Q: The target is a DUF7018 domain-containing protein from Bacillus, possibly just one domain of it: MKRKILTVVLPITLALGVGCSKDVSETKKTDSIKVAEEKQDDGRLKNAHDYKEKVNDVAKEWVNQYQVISDVIAKDPSFATTENEFKTEIGNFKVVTQKMKEIKPPKKYDDLQKELSDAMLMYEDSLKEMVEGLDKGNPETVTQSSKHMDDALKKIKKTIQTIKELKDK

The starting design is an 85-residue minibinder: MEDEFKELIISYKFITLLMIASVNRFYRRIKDVSEEQQEQFAKLKDKFYEKAEESDGDDESFEEIIELRKELIKLLKEFKKENEQ

The predicted pose of the binder on its target:
């Protein structure tokens, strides 16, 4: 049988006044048990600052993975000797993209996070299309996927810019 | 701000690297490429690289890069036809 893990939290009460005065507290009740406020941890980031910081951290990983893949391409622009390394690093890129999609912002930013996740998925799909065009040697597929990647990148850029401008008031 | 532009420029250049890789793979399959053909390809490819390097990821530059790639593919198709005779 499952047991519920119950966090026993009592309502917080009572600040003591700052006393230069000798006044005795007229509270005859024991109030120390009212100290802790119940806290729920739904796994969400707490505020816009933390959300921005998390997005920026994952974005840096994303950019670093682009550099890794770009270096693989630069080693052999025709992929004659590096195709397996290229495909491995494309797989690593997908891991970083998943991290971006899994960010749990404050609830008021859920629509914005969905916009980011959808744009990242568009980019992943366009990258898959590009790799297929490269594998098959289809110049038209590479052109179409390049345009789709650019479209997705524009959506990512716009969404990240909006996130970076969020403020905690 | 600077980090935002750097992130986007790197991603854009990645797209252009993939585009030119497809051209280089096509070129490798062409047999008996003459010295004159090699020079023509190198010159047009240099224009592609220059434009990709200069670009800020704007729409106008991206369309110009796409057009240069199309010119490269057309050139390679001409090489293939010429060399099959």
């Amino acid at each position: 049988m499952k047991r519920k893990i119950l966090t026993v939290v009592l309502p917080i009460t009572l600040a003591l006044g700052v006393g230069c005065s000798k006044d005795v507290s007229e509270t005859k009740k024991t109030d120390s048990i009212k100290v802790a406020e119940e806290k729920q941890d739904d796994g969400r980031l707490k505020n816009a600052h933390d959300y921005k910081e998390k997005v920026n951290d994952v974005a840096k990983e994303w950019v670093n993975q682009y550099q890794v893949i770009s270096d693989v391409i630069a080693k052999d622009p025709s992929f004659a000797t590096t195709e397996n390394e290229f495909k491995t690093e494309i797989g690593n890129f997908k891991v970083v993209t998943q991290k971006m999609k899994e960010i749990k912002p404050p609830k008021k930013y859920d629509d914005l996070q969905k916009e980011l996740s959808d744009a990242m998925l568009m980019y992943e799909d366009s990258l898959k299309e590009m790799v297929e065009g490269l594998d098959k040697g289809n110049p038209e597929t590479v052109t179409q996927s390049s345009k789709h990647m650019d479209d997705a990148l524009k959506k990512i850029k716009k969404t990240i810019q909006t996130i970076k401008e969020l403020k905690d008031k | 701000m600077e980090d935002e532009f750097k992130e986007l420029i790197i991603s854009y250049k990645f797209i252009t690297l993939l585009m030119i890789a497809s051209v280089n793979r096509f070129y490798r399959r062409i047999k008996d490429v003459s010295e004159e053909q090699q020079e023509q390809f190198a010159k047009l490819k240099d224009k592609f690289y220059e434009k990709a390097e200069e670009s800020d990821g704007d729409d106008e530059s991206f369309e110009e890069i796409i057009e240069l790639r199309k010119e490269l593919i057309k050139l390679l198709k001409e090489f293939k036809k010429e060399n099959e005779q």

How does it sit on the target?

A: Its first helix lies along the target's helices, setting Phe14 and Leu18 against a hydrophobic patch that includes the target's Tyr66, Ile73, Met130 and Met149. From its third helix, Phe62 and Ile66 rest near the target's Lys147. Every verdict on binding here comes from a computed assessment of the interface, and the structures too are predicted rather than measured.

Q: Suppose E4R/I10Y/L18V/N24M is introduced. The binder's Glu4 pairs with target Lys164, Ile10 has no steady partner, Leu18 touches target Ile73, Phe86, Met130 and Met149, and Asn24 meets target Pro77 and Ser78. What happens to binding?

A: It is predicted to weaken. Arg4 and Tyr10 find no lasting contact, Val18 keeps only target Met130, and Met24 only target Pro77. Losing the salt bridge and some packing may both contribute. The starting design remains the baseline, the design to beat.

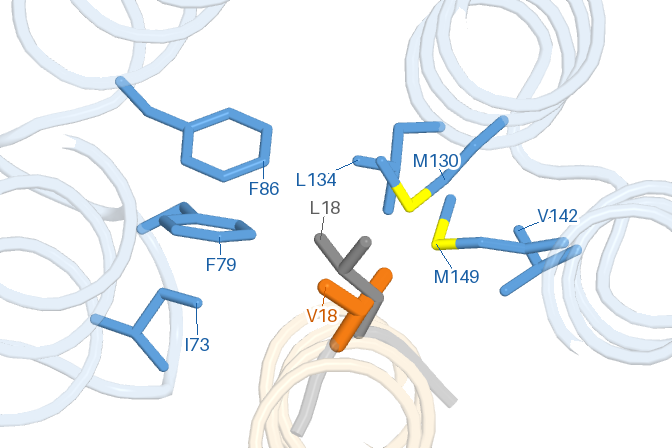
L18V is shown with the old side chain gray, the new one orange, and target residues, including Ile73, Phe86 and Met130, blue. Dashes in these pictures mark polar contacts in a single prediction; a bond that most other predictions lack is treated as absent in the text.

Q: Is binding preserved in Y12V/I66A? The binder's Tyr12 grazes target Asp150 and Leu153, while Ile66 leans on target Lys147.

A: No, predicted binding is reduced. The mutant has no reliable pose, so its contacts cannot explain why. Both side chains shrink, which might loosen the binder's helices or their fit to the target.

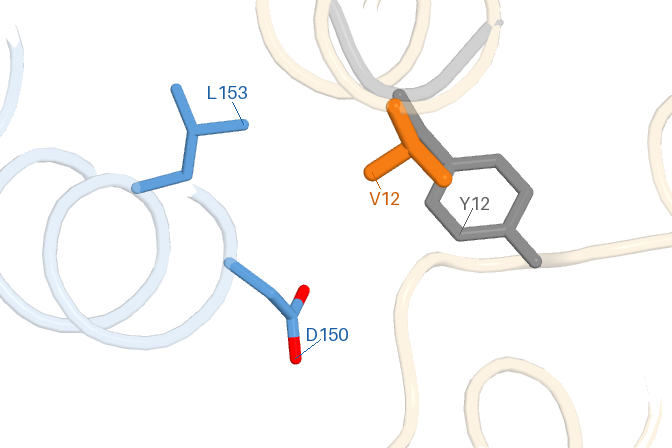
Y12V is shown beside target Asp150 and Leu153.

Q: Is E7P/L8Q/S22K/I66N an improvement on the baseline? The old side chains touch the target's Val63, Lys157, Val142 and Lys147, respectively.

A: No, it is predicted to be a large step backward, and its placement is uncertain. Proline tends to disrupt helices, and the other mutations put polar or charged groups at packing sites, so any could be responsible.

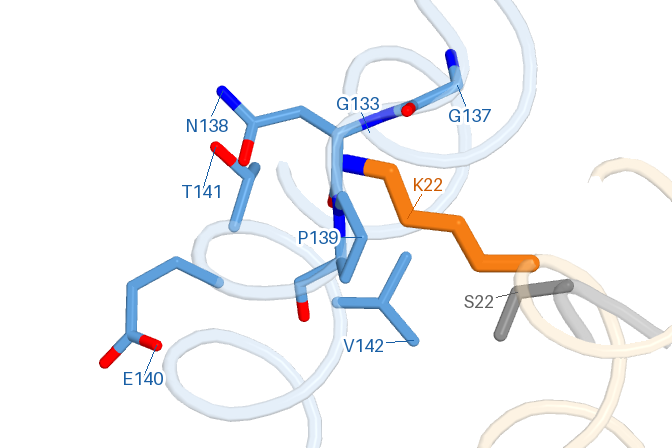
S22K is overlaid on the earlier design's pose, near target Pro139, Glu140 and Val142.

Q: What is the net effect of D3I? The binder's Asp3, at the start of the first helix, makes no steady target contact.

A: A net gain in predicted binding. Ile3 packs against target Asn56 and Ala59 and makes backbone hydrogen bonds to target Asn56 and Lys164, although the binder's Asn24 leaves target Pro77. A hydrophobic side chain probably helps anchor this end of the helix. D3I joins the baseline.

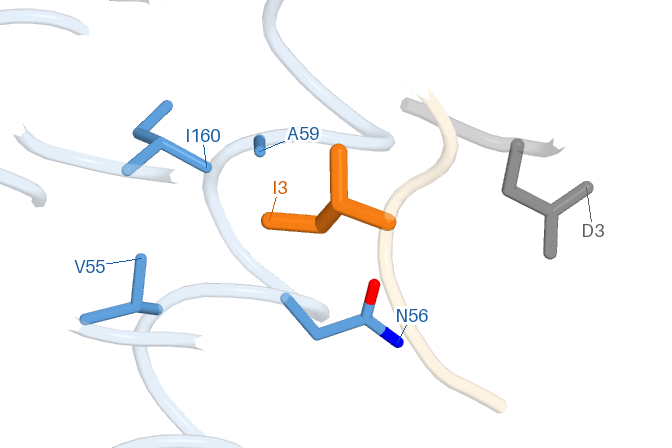
D3I is shown near target Asn56 and Ala59, with the old binder overlaid on the new pose.

Q: Imagine adding S11A/R28M. The binder's Ser11 sits against target Tyr66 and Leu153, and Arg28 hydrogen-bonds to target Ser78. How would affinity compare?

A: Modelled affinity is higher. Ala11 keeps the same neighbours, Met28 only brushes target Ser78, and the binder's Ile10 now reaches target Tyr66. Removing a hydroxyl from a largely hydrophobic spot may help, but neither mutation is tested alone. Both are carried forward.

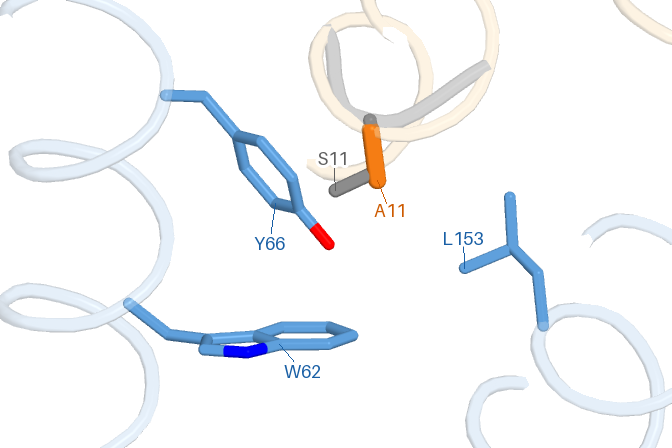
S11A is shown among target Trp62, Tyr66 and Leu153.

Q: Does Y12R/K77M improve binding? The binder's Tyr12 lightly touches target Asp150 and Leu153, and Lys77, on the third helix, has no steady partner.

A: No, the prediction is a large regression. Arg12 forms a salt bridge with target Asp150 but also approaches the positive target Lys154. Met77 gains nothing, and the binder's Ile3 loses its backbone bond to target Lys164. Charge repulsion may outweigh the new bridge, or tyrosine may have a structural role, which would also fit the mutant containing Y12V.

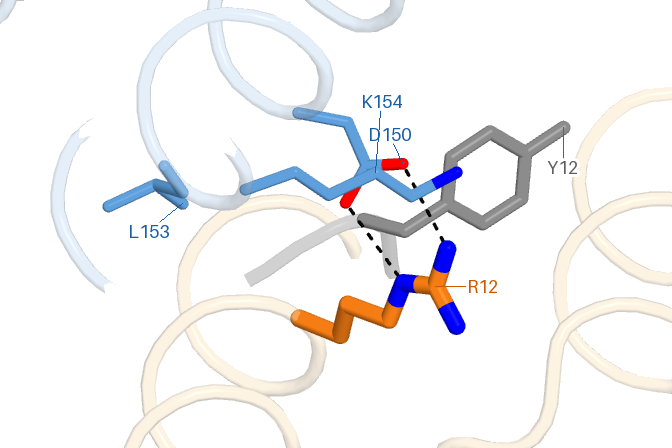
Y12R is shown beside target Asp150, Leu153 and Lys154.

Q: Suppose E7I/L8A/A11G/R69M is introduced. The binder's Glu7 grazes target Val63, Leu8 meets target Trp62 and Lys157, and Ala11 meets target Tyr66 and Leu153. Its Arg69 touches target Val142 and hydrogen-bonds to target Thr143 and the Pro139 backbone. What happens?

A: Binding is predicted to improve greatly, and the pose shifts. Ile7 packs against target Trp62, while Ala8, Gly11 and Met69 make only glancing contacts. The binder's Ile3 gains target Val63 and its Glu4 gains target Lys157 and Ile160, though backbone bonds to target Asn56 disappear. Smaller side chains at 8 and 11 may let the helix resettle with isoleucine against the aromatic ring, but the credit cannot be divided. All four enter the baseline.

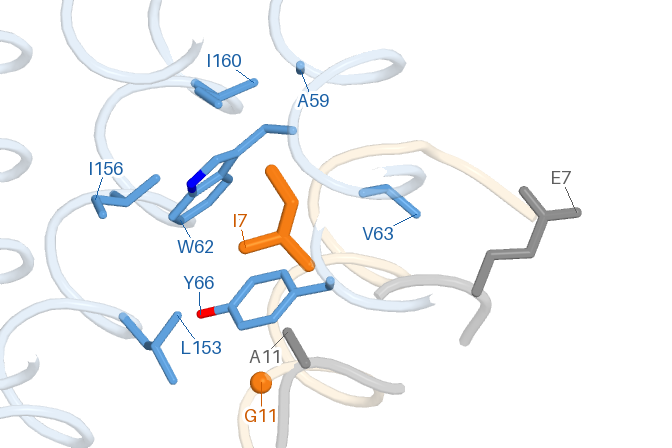
E7I and A11G are shown near target Trp62, Tyr66 and Leu153, with the old binder overlaid on the new pose.

Q: Is binding preserved in G11A/A21V? The binder's Gly11 skims target Tyr66 and Leu153, and Ala21 skims target Pro77 and Leu134.

A: No, it is expected to fall. Ala11 packs more fully against the same pair, and Val21 meets target Phe79 and Leu134. The binder's Arg25 trades its bond to the target's Ser78 backbone for a salt bridge with target Glu83. Despite the new contacts, added bulk may keep the helix from seating as well.

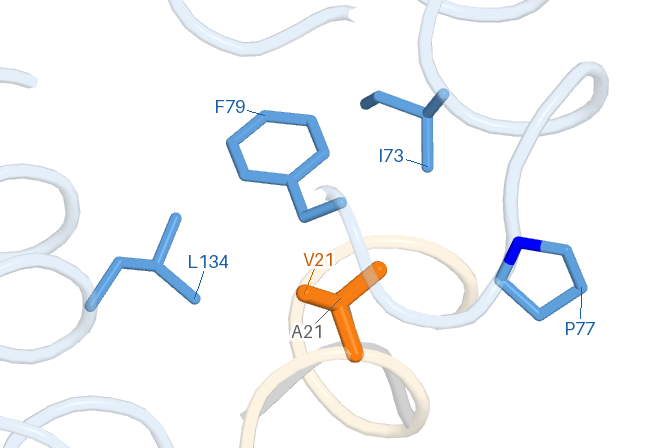
A21V is shown among target Ile73, Pro77, Phe79 and Leu134.

Q: Is F14L/L17Y/M19N/N24F an improvement on the baseline? The binder's Phe14 nestles among target Tyr66, Ile69, Ile73, Leu127 and Met149, and Leu17 meets target Ser70 and Ile73. Its Met19 grazes target Val142 and Ser146, and Asn24 grazes target Pro77.

A: No, it is a predicted step backward. Leu14 retains only target Tyr66. Tyr17 adds the target's Leu10, Phe24 reaches its Leu6, and Asn19 hydrogen-bonds to its Thr143 and Ser146. These additions may not repay the packing lost at position 14.

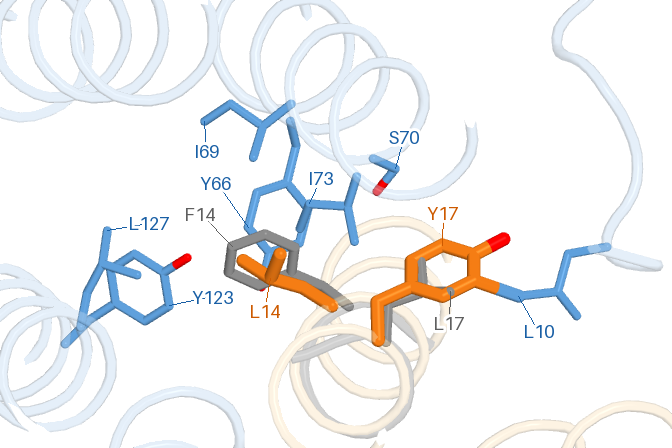
F14L and L17Y are shown near target Leu10, Tyr66, Ile69 and Ile73.

Q: What is the net effect of F14M/M19E, replacing that same well-packed phenylalanine and lightly engaged methionine?

A: A net loss in computed binding. Met14 keeps only target Tyr66, Glu19 hydrogen-bonds to target Ser146, and the binder's Ile66 leaves target Lys147. Again, a polar contact seems not to make up for thinner hydrophobic packing.

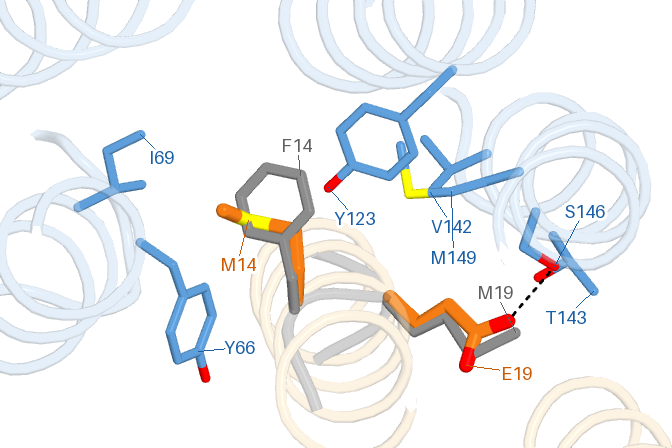
F14M and M19E are shown near target Tyr66, Ser146 and Met149, with the old binder overlaid on the new pose.

Q: Imagine changing only F5E, where the binder's Phe5 lies against target Lys157. How would affinity compare?

A: Predicted affinity is roughly unchanged. Glu5 forms a salt bridge with that lysine, apparently an even trade for the packing. The baseline keeps Phe5.

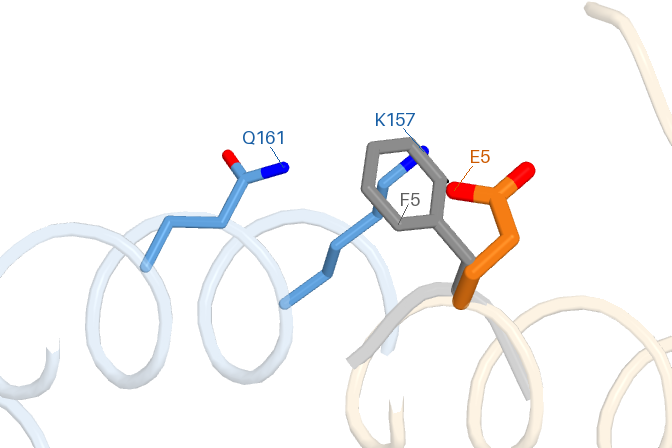
F5E is shown beside target Lys157 and Gln161.

Q: Does F14M alone improve binding? It removes the ring that spans the target's patch from Tyr66 to Met149.

A: No, it is a predicted regression. Met14 touches target Tyr66 and Ile69 but misses Ile73, Leu127 and Met149. With its neighbours unchanged, flexible methionine seems to fill this space less well than phenylalanine.

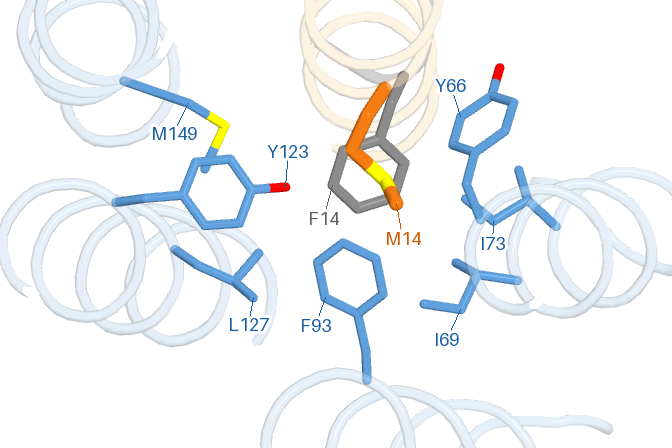
F14M is shown among target Tyr66, Ile69, Ile73, Leu127 and Met149.

Q: Suppose L18V is introduced alone. The binder's Leu18 currently touches target Ile73, Phe86 and Met130. What happens?

A: Little change in binding is predicted. Val18 holds only target Met130, suggesting that leucine's extra reach is dispensable in this pose. The baseline retains Leu18.

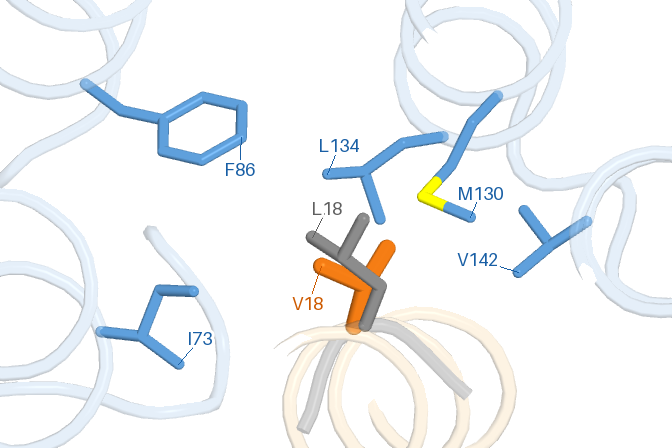
L18V is shown near target Ile73, Phe86 and Met130.

Q: Is binding preserved in F5W, which puts a larger ring where the binder's Phe5 rests on target Lys157?

A: Yes, it is essentially preserved in the prediction. Trp5 lies against the same lysine, so the extra ring area seems to add little. Phe5 stays in the baseline.

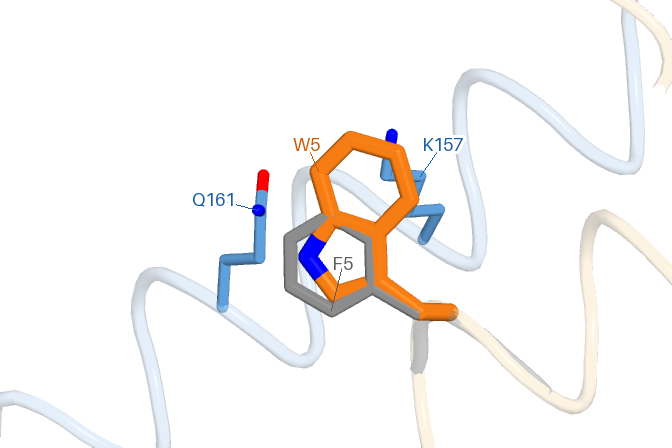
F5W is shown beside target Lys157 and Gln161.

Q: Is F14M/L18V an improvement on the baseline? The binder's Phe14 and Leu18 both sit on the hydrophobic patch around target Ile73.

A: No, the two are predicted to be roughly equal. Met14 reaches target Tyr66, Ile69 and Met149, and Val18 meets target Met130 and Leu134. Since F14M alone fares worse, the smaller valine may allow repacking that accommodates methionine. The baseline stays as it is.

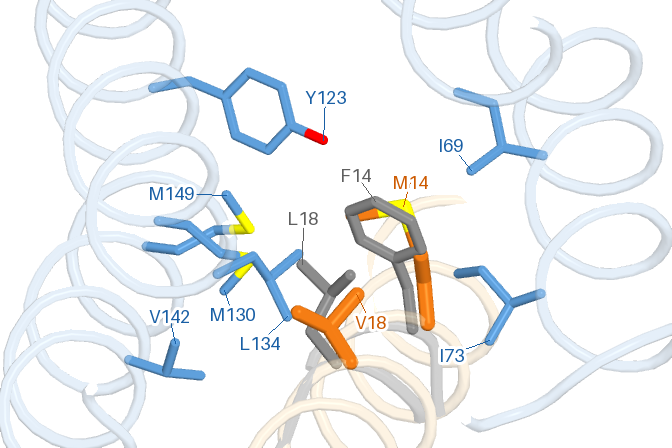
F14M and L18V are shown near target Ile69, Met130, Leu134 and Met149.

Q: What is the net effect of I3D/I7V/L18V/F62T? The binder's Ile3 touches target Ala59, Lys60 and Val63, Ile7 meets target Trp62, and Leu18 meets target Ile73, Phe86 and Met130. Its Phe62 rests on target Ser146, Lys147 and Asp150.

A: A large net loss in predicted binding. Asp3 gives up isoleucine's contacts and hydrogen-bonds to target Asn56, Val7 touches target Ala59 and Trp62, Val18 keeps only target Met130, and Thr62 merely brushes target Asp150. The binder's Glu2 also loses its salt bridge with target Lys164. Because L18V alone changes little, lost packing at 3 and 62 is a plausible cause, though neither is isolated here.

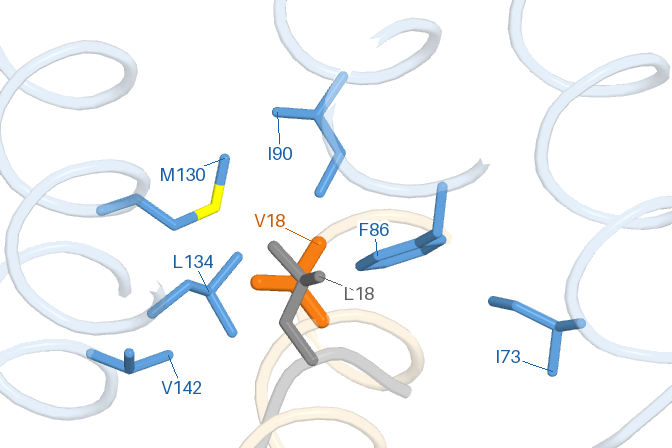
L18V is shown among target Ile73, Phe86, Met130 and Leu134.

Q: Which design comes out best overall?

A: The one carrying D3I/E7I/L8A/S11G/R28M/R69M, which has a confidently modelled interface and is predicted to bind far better than the start: MEIEFKIAIIGYKFITLLMIASVNRFYMRIKDVSEEQQEQFAKLKDKFYEKAEESDGDDESFEEIIELMKELIKLLKEFKKENEQ

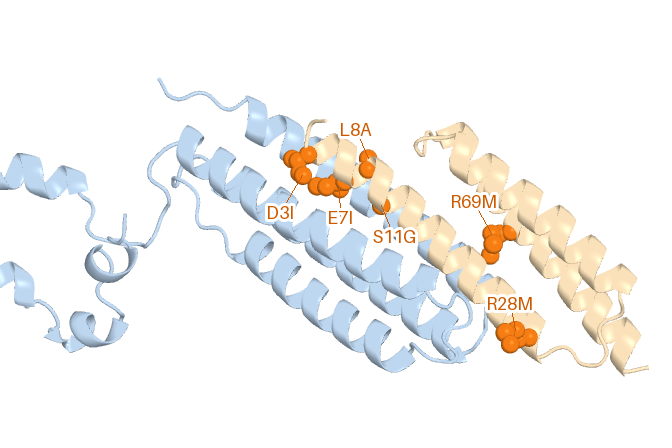
The final complex is shown with the target pale blue, the binder pale orange, and side chains that differ from the start as orange spheres.

Q: What does this target want from a binder?

A: The predictions favor a long hydrophobic stripe on the binder's first helix: Ile3 and Ile7 near target Ala59, Trp62 and Val63, the ring of Phe14 between target Tyr66 and Met149, and aliphatic side chains at 17 and 18 around target Ile73 and Met130. Small residues at binder positions 8, 11 and 21 appear to help that helix settle, though the evidence comes from combined mutations. Position 5 tolerates glutamate or tryptophan, and 18 tolerates valine.

Around the stripe, the best model pairs the binder's Glu2 and Glu4 with target Lys164 and keeps its bulky Phe62 and Ile66 against target Lys147. The predictions argue against aspartate at 3 and methionine alone at 14. Less directly, they disfavor replacing the binder's Tyr12, putting proline in its first helix, and trading hydrophobic packing for polar contacts.